Mutating a minibinder against an HTH merR-type domain-containing protein from Actinomycetes

Target sequence: MPATDGERGVYAISVAADLVGMGVQNLRLYEARGLLDPERTSGGTRRYSPNDLDRLRRIGDLLDAGLNLAGIGMVLDLERQNARLREEQEVPPWPTVVTTTRTPRSRKPTDSTKNSWPTPQ

Starting binder: SRDTAEYLQAMLAFVEGMKKDNEEAMEKARKAAKKHGKGVGRAGKIAVLEKMRDKLEAGIASKKNSPKQKRAMRILLKLVKERIELLKAQ

Folding the sequences together gives this model.
Amino acid sequence: MPATDGERGVYAISVAADLVGMGVQNLRLYEARGLLDPERTSGGTRRYSPNDLDRLRRIGDLLDAGLNLAGIGMVLDLERQNARLREEQEVPPWPTVVTTTRTPRSRKPTDSTKNSWPTPQ
Amino acid sequence: SRDTAEYLQAMLAFVEGMKKDNEEAMEKARKAAKKHGKGVGRAGKIAVLEKMRDKLEAGIASKKNSPKQKRAMRILLKLVKERIELLKAQ
Repeated sequence: MPATDGERGVYAISVAADLVGMGVQNLRLYEARGLLDPERTSGGTRRYSPNDLDRLRRIGDLLDAGLNLAGIGMVLDLERQNARLREEQEVPPWPTVVTTTRTPRSRKPTDSTKNSWPTPQ
Repeated sequence: SRDTAEYLQAMLAFVEGMKKDNEEAMEKARKAAKKHGKGVGRAGKIAVLEKMRDKLEAGIASKKNSPKQKRAMRILLKLVKERIELLKAQ
């Protein structure tokens, strides 16, 4: 199936900058540094997707955490390549990796019929 | 492949720290990857990552770095350790 709507470029640069609370010059800088690769129209005009906005927000979070743009590029590249490696191979859970968040986002369903609530598989 | 050159470029840029103008290291990494036919092997990738891990761990242990810098180093350290394990599992 085609890419989701999150990958389709719909926002002009001024709108994207406004939505993420950044200056237009920052969006151009991040693109020049390879941190962002927005779609272009046939006329060459940049169009930002919802995924591009999420990436811009991630860049902002990493700046607040104290990384410079080179470090941010490394984080984003490592994140993408680690995800790709997981998809290409079976990666067993490592025993004790302290992640960034202590709150589990989603648990495997316990899917035990011994629970008193109706639990799907 | 080209992913190896980009990987080395990103790692070298970070190792030089807050120097975002490390154009020379980026170009050298690109030339080295091209000269070896895209061929930094798995063991070579792991060795580079282990050096990076060691530098990050030293930075986290150093009292000269601020808590914010250490938090940033921990973010990268987690990703570097994960990549080492993924490469070892291949």

All structures and outcomes here are computed, with each effect drawn from comparing predicted interfaces rather than from measurement.

1. The first variant makes T4N, E27K and R83Q in the starting binder, our initial reference. T4 and E27 have no lasting target contact, while R83, on helix 4, hydrogen-bonds to and rests against target Q81. The binder bearing these mutations is predicted to outperform the reference, and replaces it. Q83 hydrogen-bonds to target Q81 and N82 and packs against target L85, and binder Q90 gains a hydrogen bond to target E88. The neutral amide may suit this patch, though its effect is not isolated.

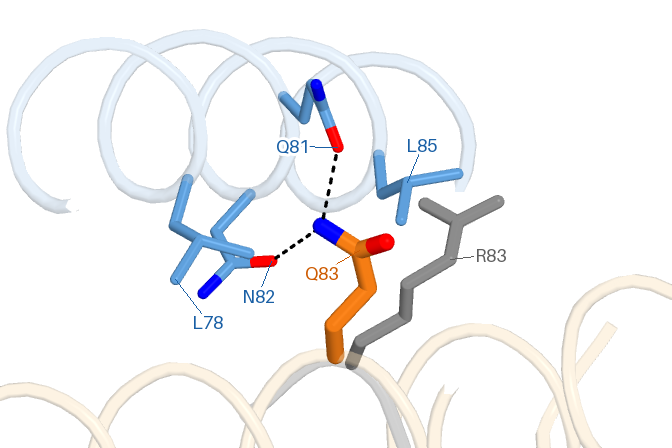
R83Q near target Q81, N82 and L85 (blue), with the old side chain (gray) overlaid on the pose of the new one (orange). Dashes in these pictures mark polar contacts in a single prediction; the discussion ignores those that don't recur across predictions.

2. Next come K45E, M52Y and L87F. K45 makes no regular contact, M52 in helix 3 leans on target M74, and L87 on target L85. Here's my read on the trio: probably a loss in predicted affinity, so the reference stays. F87 still meets target L85, but Y52 loses its contact and the binder shifts, undoing Q83's packing and Q90's hydrogen bond. The bulkier rings may fit poorly.

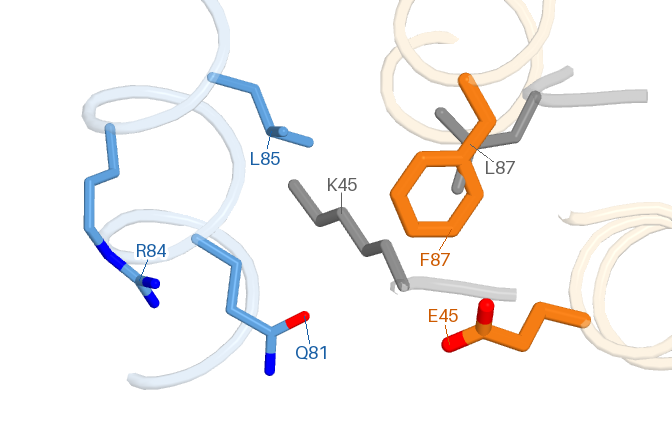
L87F and K45E, with target Q81, R84 and L85.

3. Let's talk about Y7S, M18I and L76V. In helix 1, Y7 hydrogen-bonds to the backbone of target G66 and M18 touches target M74; L76 packs against target M74 and V75. The set leaves predicted binding about the same and is not kept. S7 loses the bond, I18 keeps its contact, and V76 only grazes the target as the pose moves. Y7's bond seems dispensable, and a slightly smaller hydrophobe tolerable at 76.

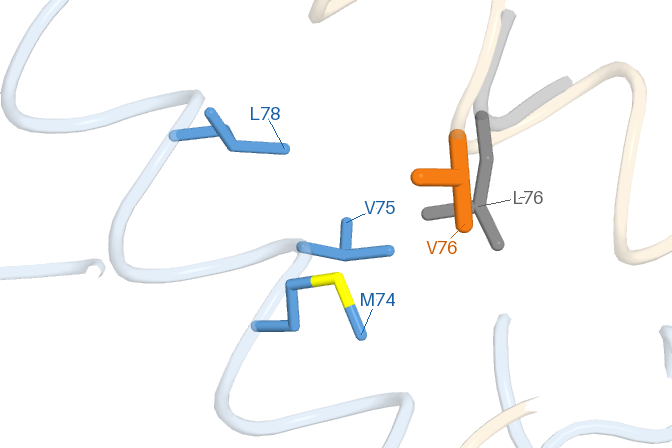
L76V near target M74, V75 and L78, with the old binder overlaid on the new pose.

4. This variant combines R30Q, A72Q and L76A. R30 has no stable contact, A72 sits against target L67, and L76 covers target M74 and V75. The binder bearing them underperforms the reference in the prediction. Q72 adds hydrogen bonds to target N68 and G71, but A76 no longer reaches target V75, and binder K68 leaves target G66. The new polar bonds may not repay the lost packing.

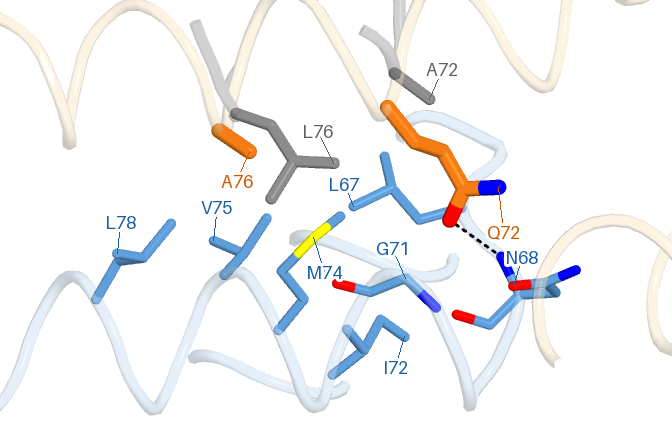
A72Q and L76A, with target L67, N68, G71, M74 and V75.

5. Now take A47K, I75V and Q83N. A47 has no steady partner, I75 brushes target A65, L67 and V75, and Q83 engages target Q81, N82 and L85. My read is a probable large loss in modelled affinity. Binder V75 settles on target L67. N83 bonds to target N82 and the target L78 backbone but gives up target Q81 and L85, and binder L79 loses its backbone hydrogen bond. Asparagine may be too short to span this patch.

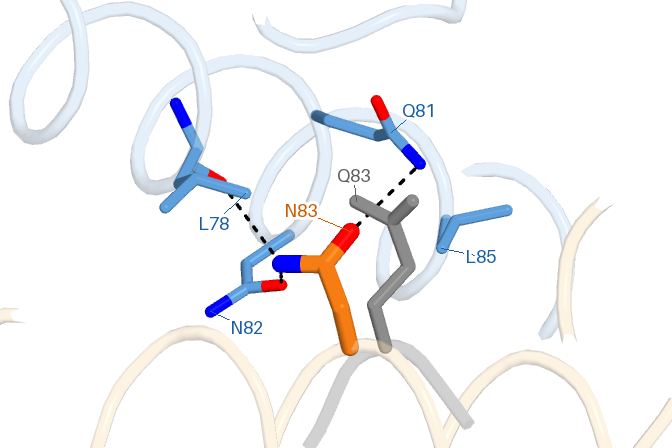
Q83N among target L78, Q81, N82 and L85.

6. Consider L79Q, E82K and A89I. L79 lies across target V75, L78 and E79, E82 forms a salt bridge with target R86, and A89 skims target Q89. Together these mutations are predicted to hurt binding badly. I89 packs against target Q89, but Q79 loses target V75 and K82 loses the bridge. A polar group on a hydrophobic patch and a positive charge near arginine are both plausible causes.

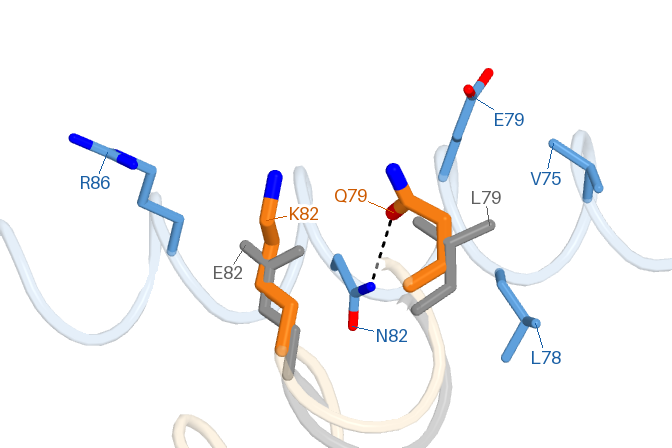
L79Q and E82K, with target V75, L78, E79, N82 and R86.

7. The next mutations are L76H, E82A and Q90I. L76 rests on target M74 and V75, E82 pairs with target R86, and the terminal Q90 bonds to target E88. The binder bearing them is computed to fall far short of the reference. No reliable pose emerges, so new contacts cannot be read. Losing the acid while putting a polar ring against hydrophobic residues may be too much.

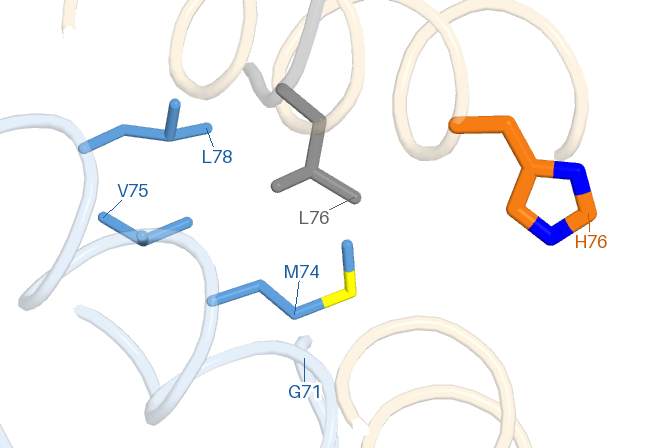
L76H near target M74, V75 and L78, with the variant overlaid on the reference pose.

8. Here the changes are K45E, Q83I and A89L. Of the old residues, only Q83 is firmly engaged, with target Q81, N82 and L85. My read on these: probably a steep drop in predicted affinity. The binder cannot be placed with confidence. Isoleucine cannot make glutamine's side-chain hydrogen bonds, which makes Q83I a suspect, although K45E also appeared in an earlier losing variant.

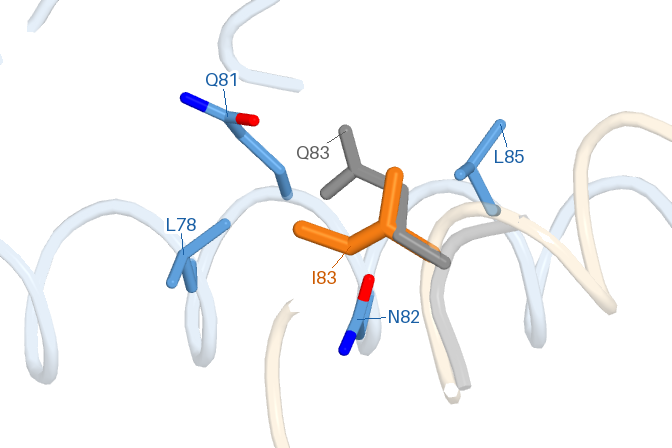
Q83I near target Q81, N82 and L85, with the variant overlaid on the reference pose.

9. Let's turn to M11A, K45W and L86E. M11 touches target N68, K45 has no regular partner, and L86 packs against target N82, L85 and R86, with a backbone hydrogen bond to target Q89. The combination greatly weakens modelled binding. The pose shifts, A11 makes only glancing contact, and W45 reaches target Q81. E86 forms a salt bridge with target R86, but binder E82 loses its own. This apparently trades one bridge for another while sacrificing most of leucine's packing.

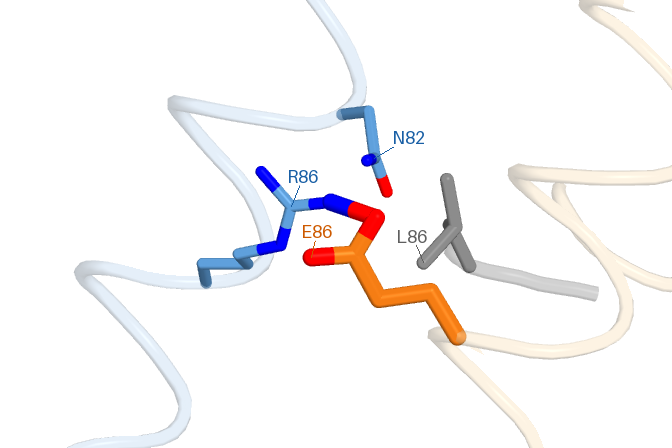
L86E beside target N82 and R86, with the old binder overlaid on the new pose.

10. This variant carries L12V, L79M and Q90G. L12 grazes target N68 and A70, L79 covers target V75, L78 and E79, and Q90 bonds to target E88. The binder bearing them is expected to underperform the reference. V12 packs against target N68, but G90 loses the bond and M79, like Q79 before it, misses target V75. Leucine's branched shape may matter as well as its hydrophobicity.

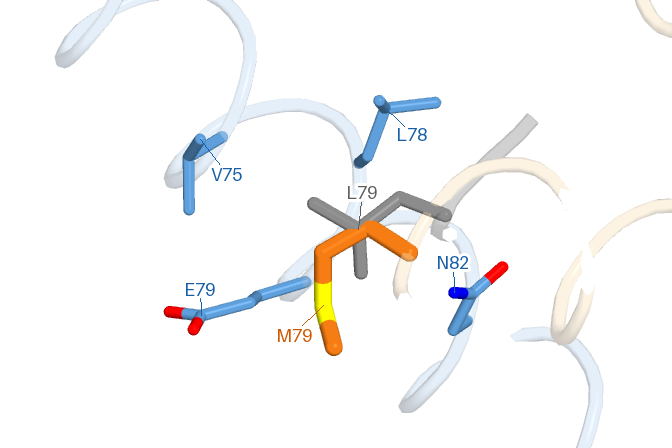
L79M among target V75, L78, E79 and N82.

11. Next are Y7S, R71F and I75Y. Y7 and R71 hydrogen-bond to the target backbone at G66 and A65 respectively, while I75 touches the target only lightly. Here's my read: probably lower predicted affinity. Y75 gains hydrogen bonds to target R58 and E79, F71 merely packs against target A65, and S7 loses contact. Since Y7S was part of a neutral variant, the new aromatic residues are likelier culprits.

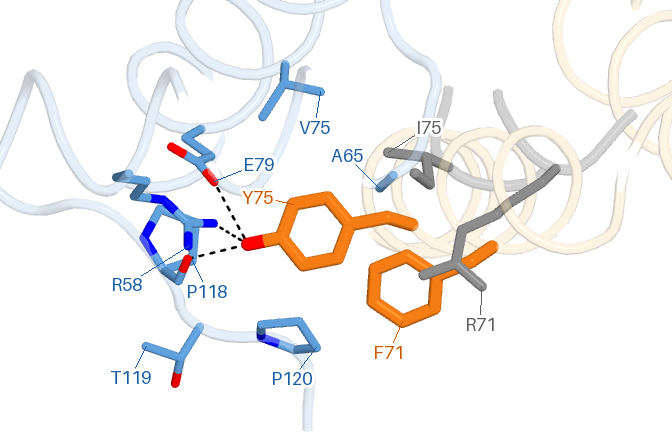
I75Y and R71F, with target R58, A65, V75 and E79.

12. Let's look at V15Y, Q83Y and L86Q. V15 nestles against target A70 and M74, while Q83 and L86 share target N82 and L85. These mutations are predicted to do severe harm to binding. The resulting pose is too uncertain to interpret. The tyrosines may crowd sites that suit smaller residues, and glutamine at 86 removes a hydrophobic side chain.

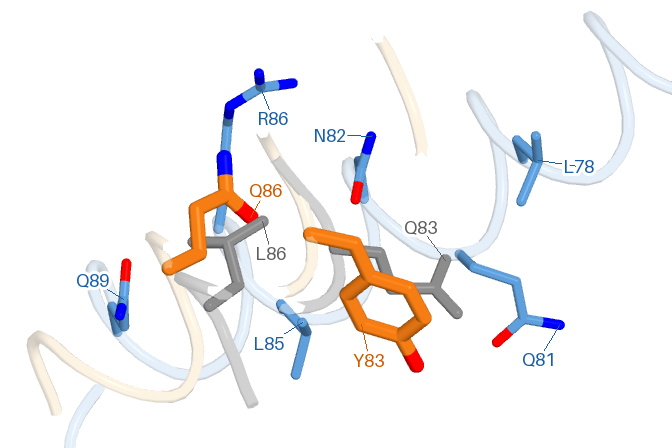
L86Q and Q83Y, with target Q81, N82, L85, R86 and Q89.

13. Now come R71I, A72M and E82L. R71 bonds to the backbone of target A65, A72 meets target L67, and E82 pairs with target R86. The binder bearing this set trails the reference by a wide computed margin. M72 still touches target L67 and L82 target N82, but the hydrogen bond and salt bridge disappear. Added hydrophobic surface seems a poor substitute for them.

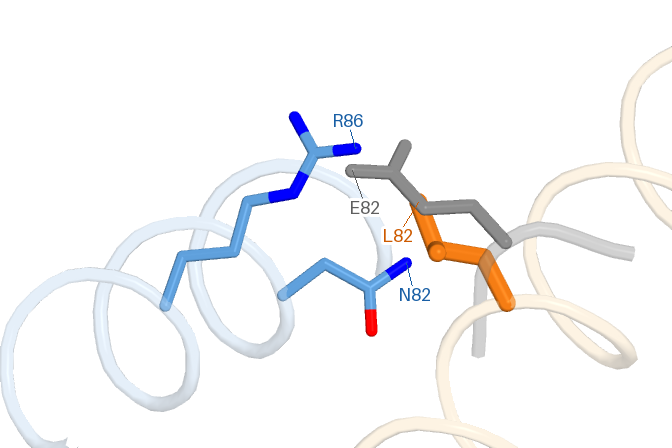
E82L beside target N82 and R86.

14. This variant joins K68A, R71D and E82L. The old residues contact target G66, A65 and R86 respectively. My read is a likely major loss in predicted affinity. No dependable pose is found. The result fits the other replacements of E82, though shortening K68 and reversing the charge at 71 could also contribute.

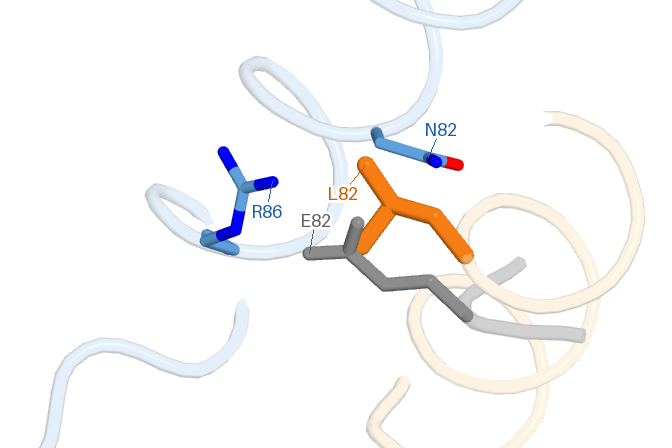
E82L near target N82 and R86, with the variant overlaid on the reference pose.

15. Let's talk about K45Q, A47E and A72P. K45 and A47, in helix 3, lack steady contacts, and A72 packs against target L67. The set helps predicted binding and becomes the reference. P72 still meets target L67, but the binder repositions: F14 now packs against target A70 and M74, and E23 forms a salt bridge with target R33. Binder V15 and L76 release target M74, and K68 leaves target G66. Compact, rigid proline may favor this arrangement, but the helix 3 mutations could share the credit.

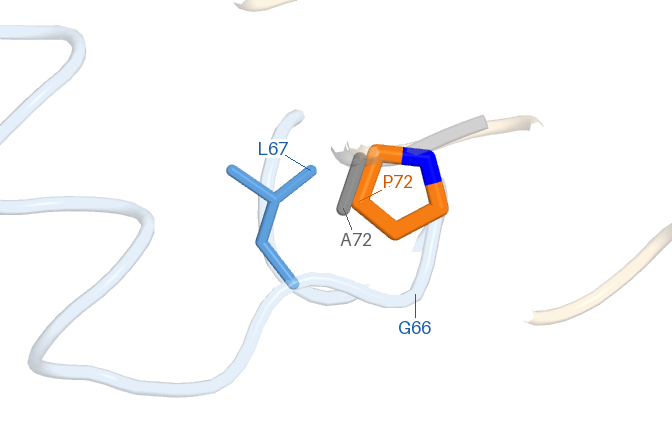
A72P beside target G66 and L67.

16. The new reference receives F14W, E23M and P72L. F14 covers target A70 and M74, and P72 touches target L67. E23, in helix 2, pairs with target R33, rests on target N68 and bonds to the target A70 backbone. The binder bearing these mutations is modelled to do far worse than the reference. L72 touches target L67 and G71, but the pose shifts, W14 and M23 lose contact, and binder M26 and R30 lose interactions too. The mutations seem to loosen helix 2's hold.

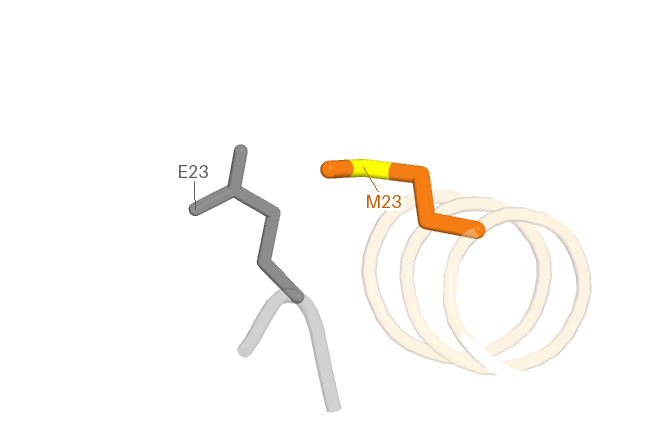
E23M, with the old binder overlaid on the new pose and no target residue near enough to draw.

17. Next come E23R, E82K and Q90E. E23 and E82 form salt bridges with target R33 and R86 respectively, while Q90 now just skims the target. Here's my read: probably a large fall in computed affinity. R23 and E90 make no lasting contact, and K82 sits close to the like-charged target R86. Turning both acids into bases probably replaces attraction with repulsion.

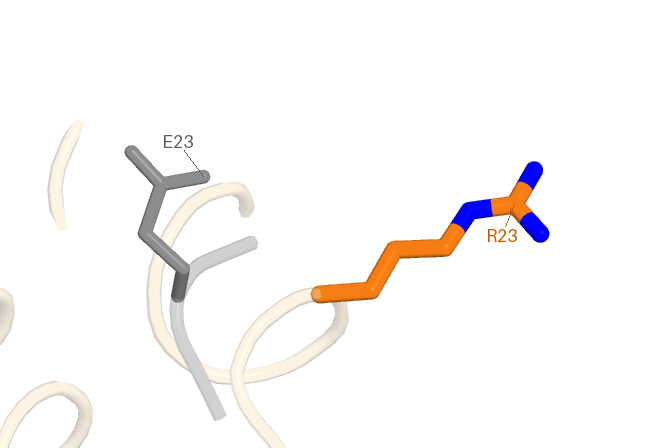
E23R, with the old binder overlaid on the new pose and no target residue within drawing range.

18. Consider R30K, R71G and Q83R. R30 now bonds to the backbone of target R33 and G73, packs against target G73 and M74, and forms a salt bridge with target D77. R71 leans on target A65, and Q83 engages target Q81, N82 and L85. The trio sharply reduces predicted binding and is dropped. K30 loses contact, G71 hardly reaches target A65, and R83 gives up target L85 and the hydrogen bond to target N82. At 30, charge alone seems insufficient without arginine's reach and hydrogen-bonding capacity.

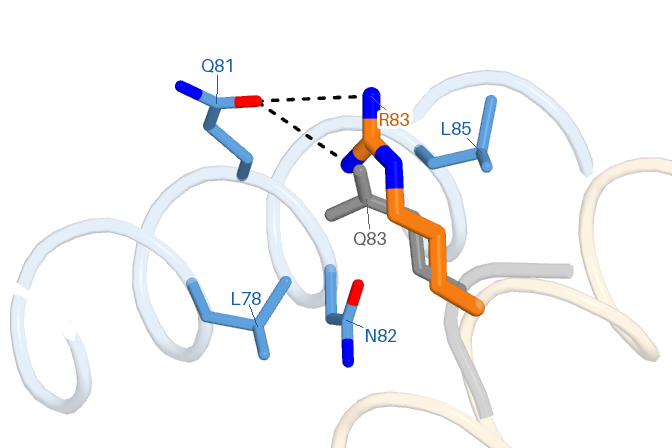
Q83R among target L78, Q81, N82 and L85.

The best design is variant 15, which carries T4N, E27K, K45Q, A47E, A72P and R83Q. It has a confidently modelled interface and is predicted to bind far better than the starting binder.

Final binder: SRDNAEYLQAMLAFVEGMKKDNEEAMKKARKAAKKHGKGVGRAGQIEVLEKMRDKLEAGIASKKNSPKQKRPMRILLKLVKEQIELLKAQ

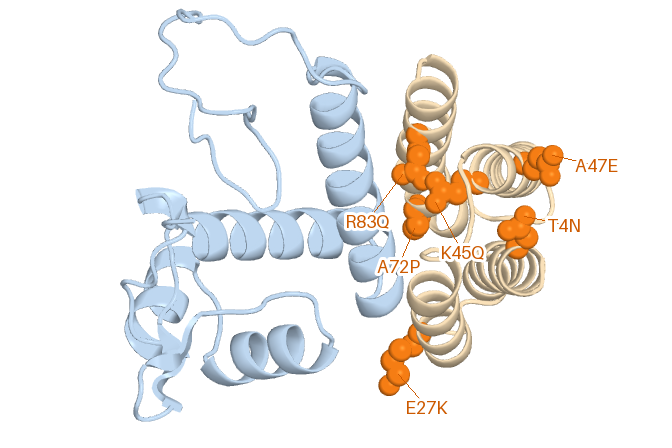
The final complex, with the target pale blue, the binder pale orange and side chains that differ from the start as orange spheres.

For this target, the predictions favor a helix 4 that mixes hydrophobic packing with well-placed polar groups. Binder L76, L79, L86 and L87 follow target V75, L78 and L85, with leucine preferred at 79 and 86. Position 82 favors glutamate facing target R86, and position 83 glutamine bonding to target Q81 and N82. Near target A65 and L67, the favored binder residues are arginine at 71 and a compact residue at 72, proline in the best design.

In the final pose, helices 1 and 2 add a second grip: binder M11 and F14 against target M74, an acid at 23 for target R33, and arginine at 30 for target D77 and the nearby backbone.

The predictions disfavor removing or reversing either acid, making the helix 4 leucines polar, and putting longer side chains at 72. Extra hydrogen bonds or aromatic bulk do not reliably make up for lost contacts. Because every variant changes several residues, these preferences remain inferences from combinations.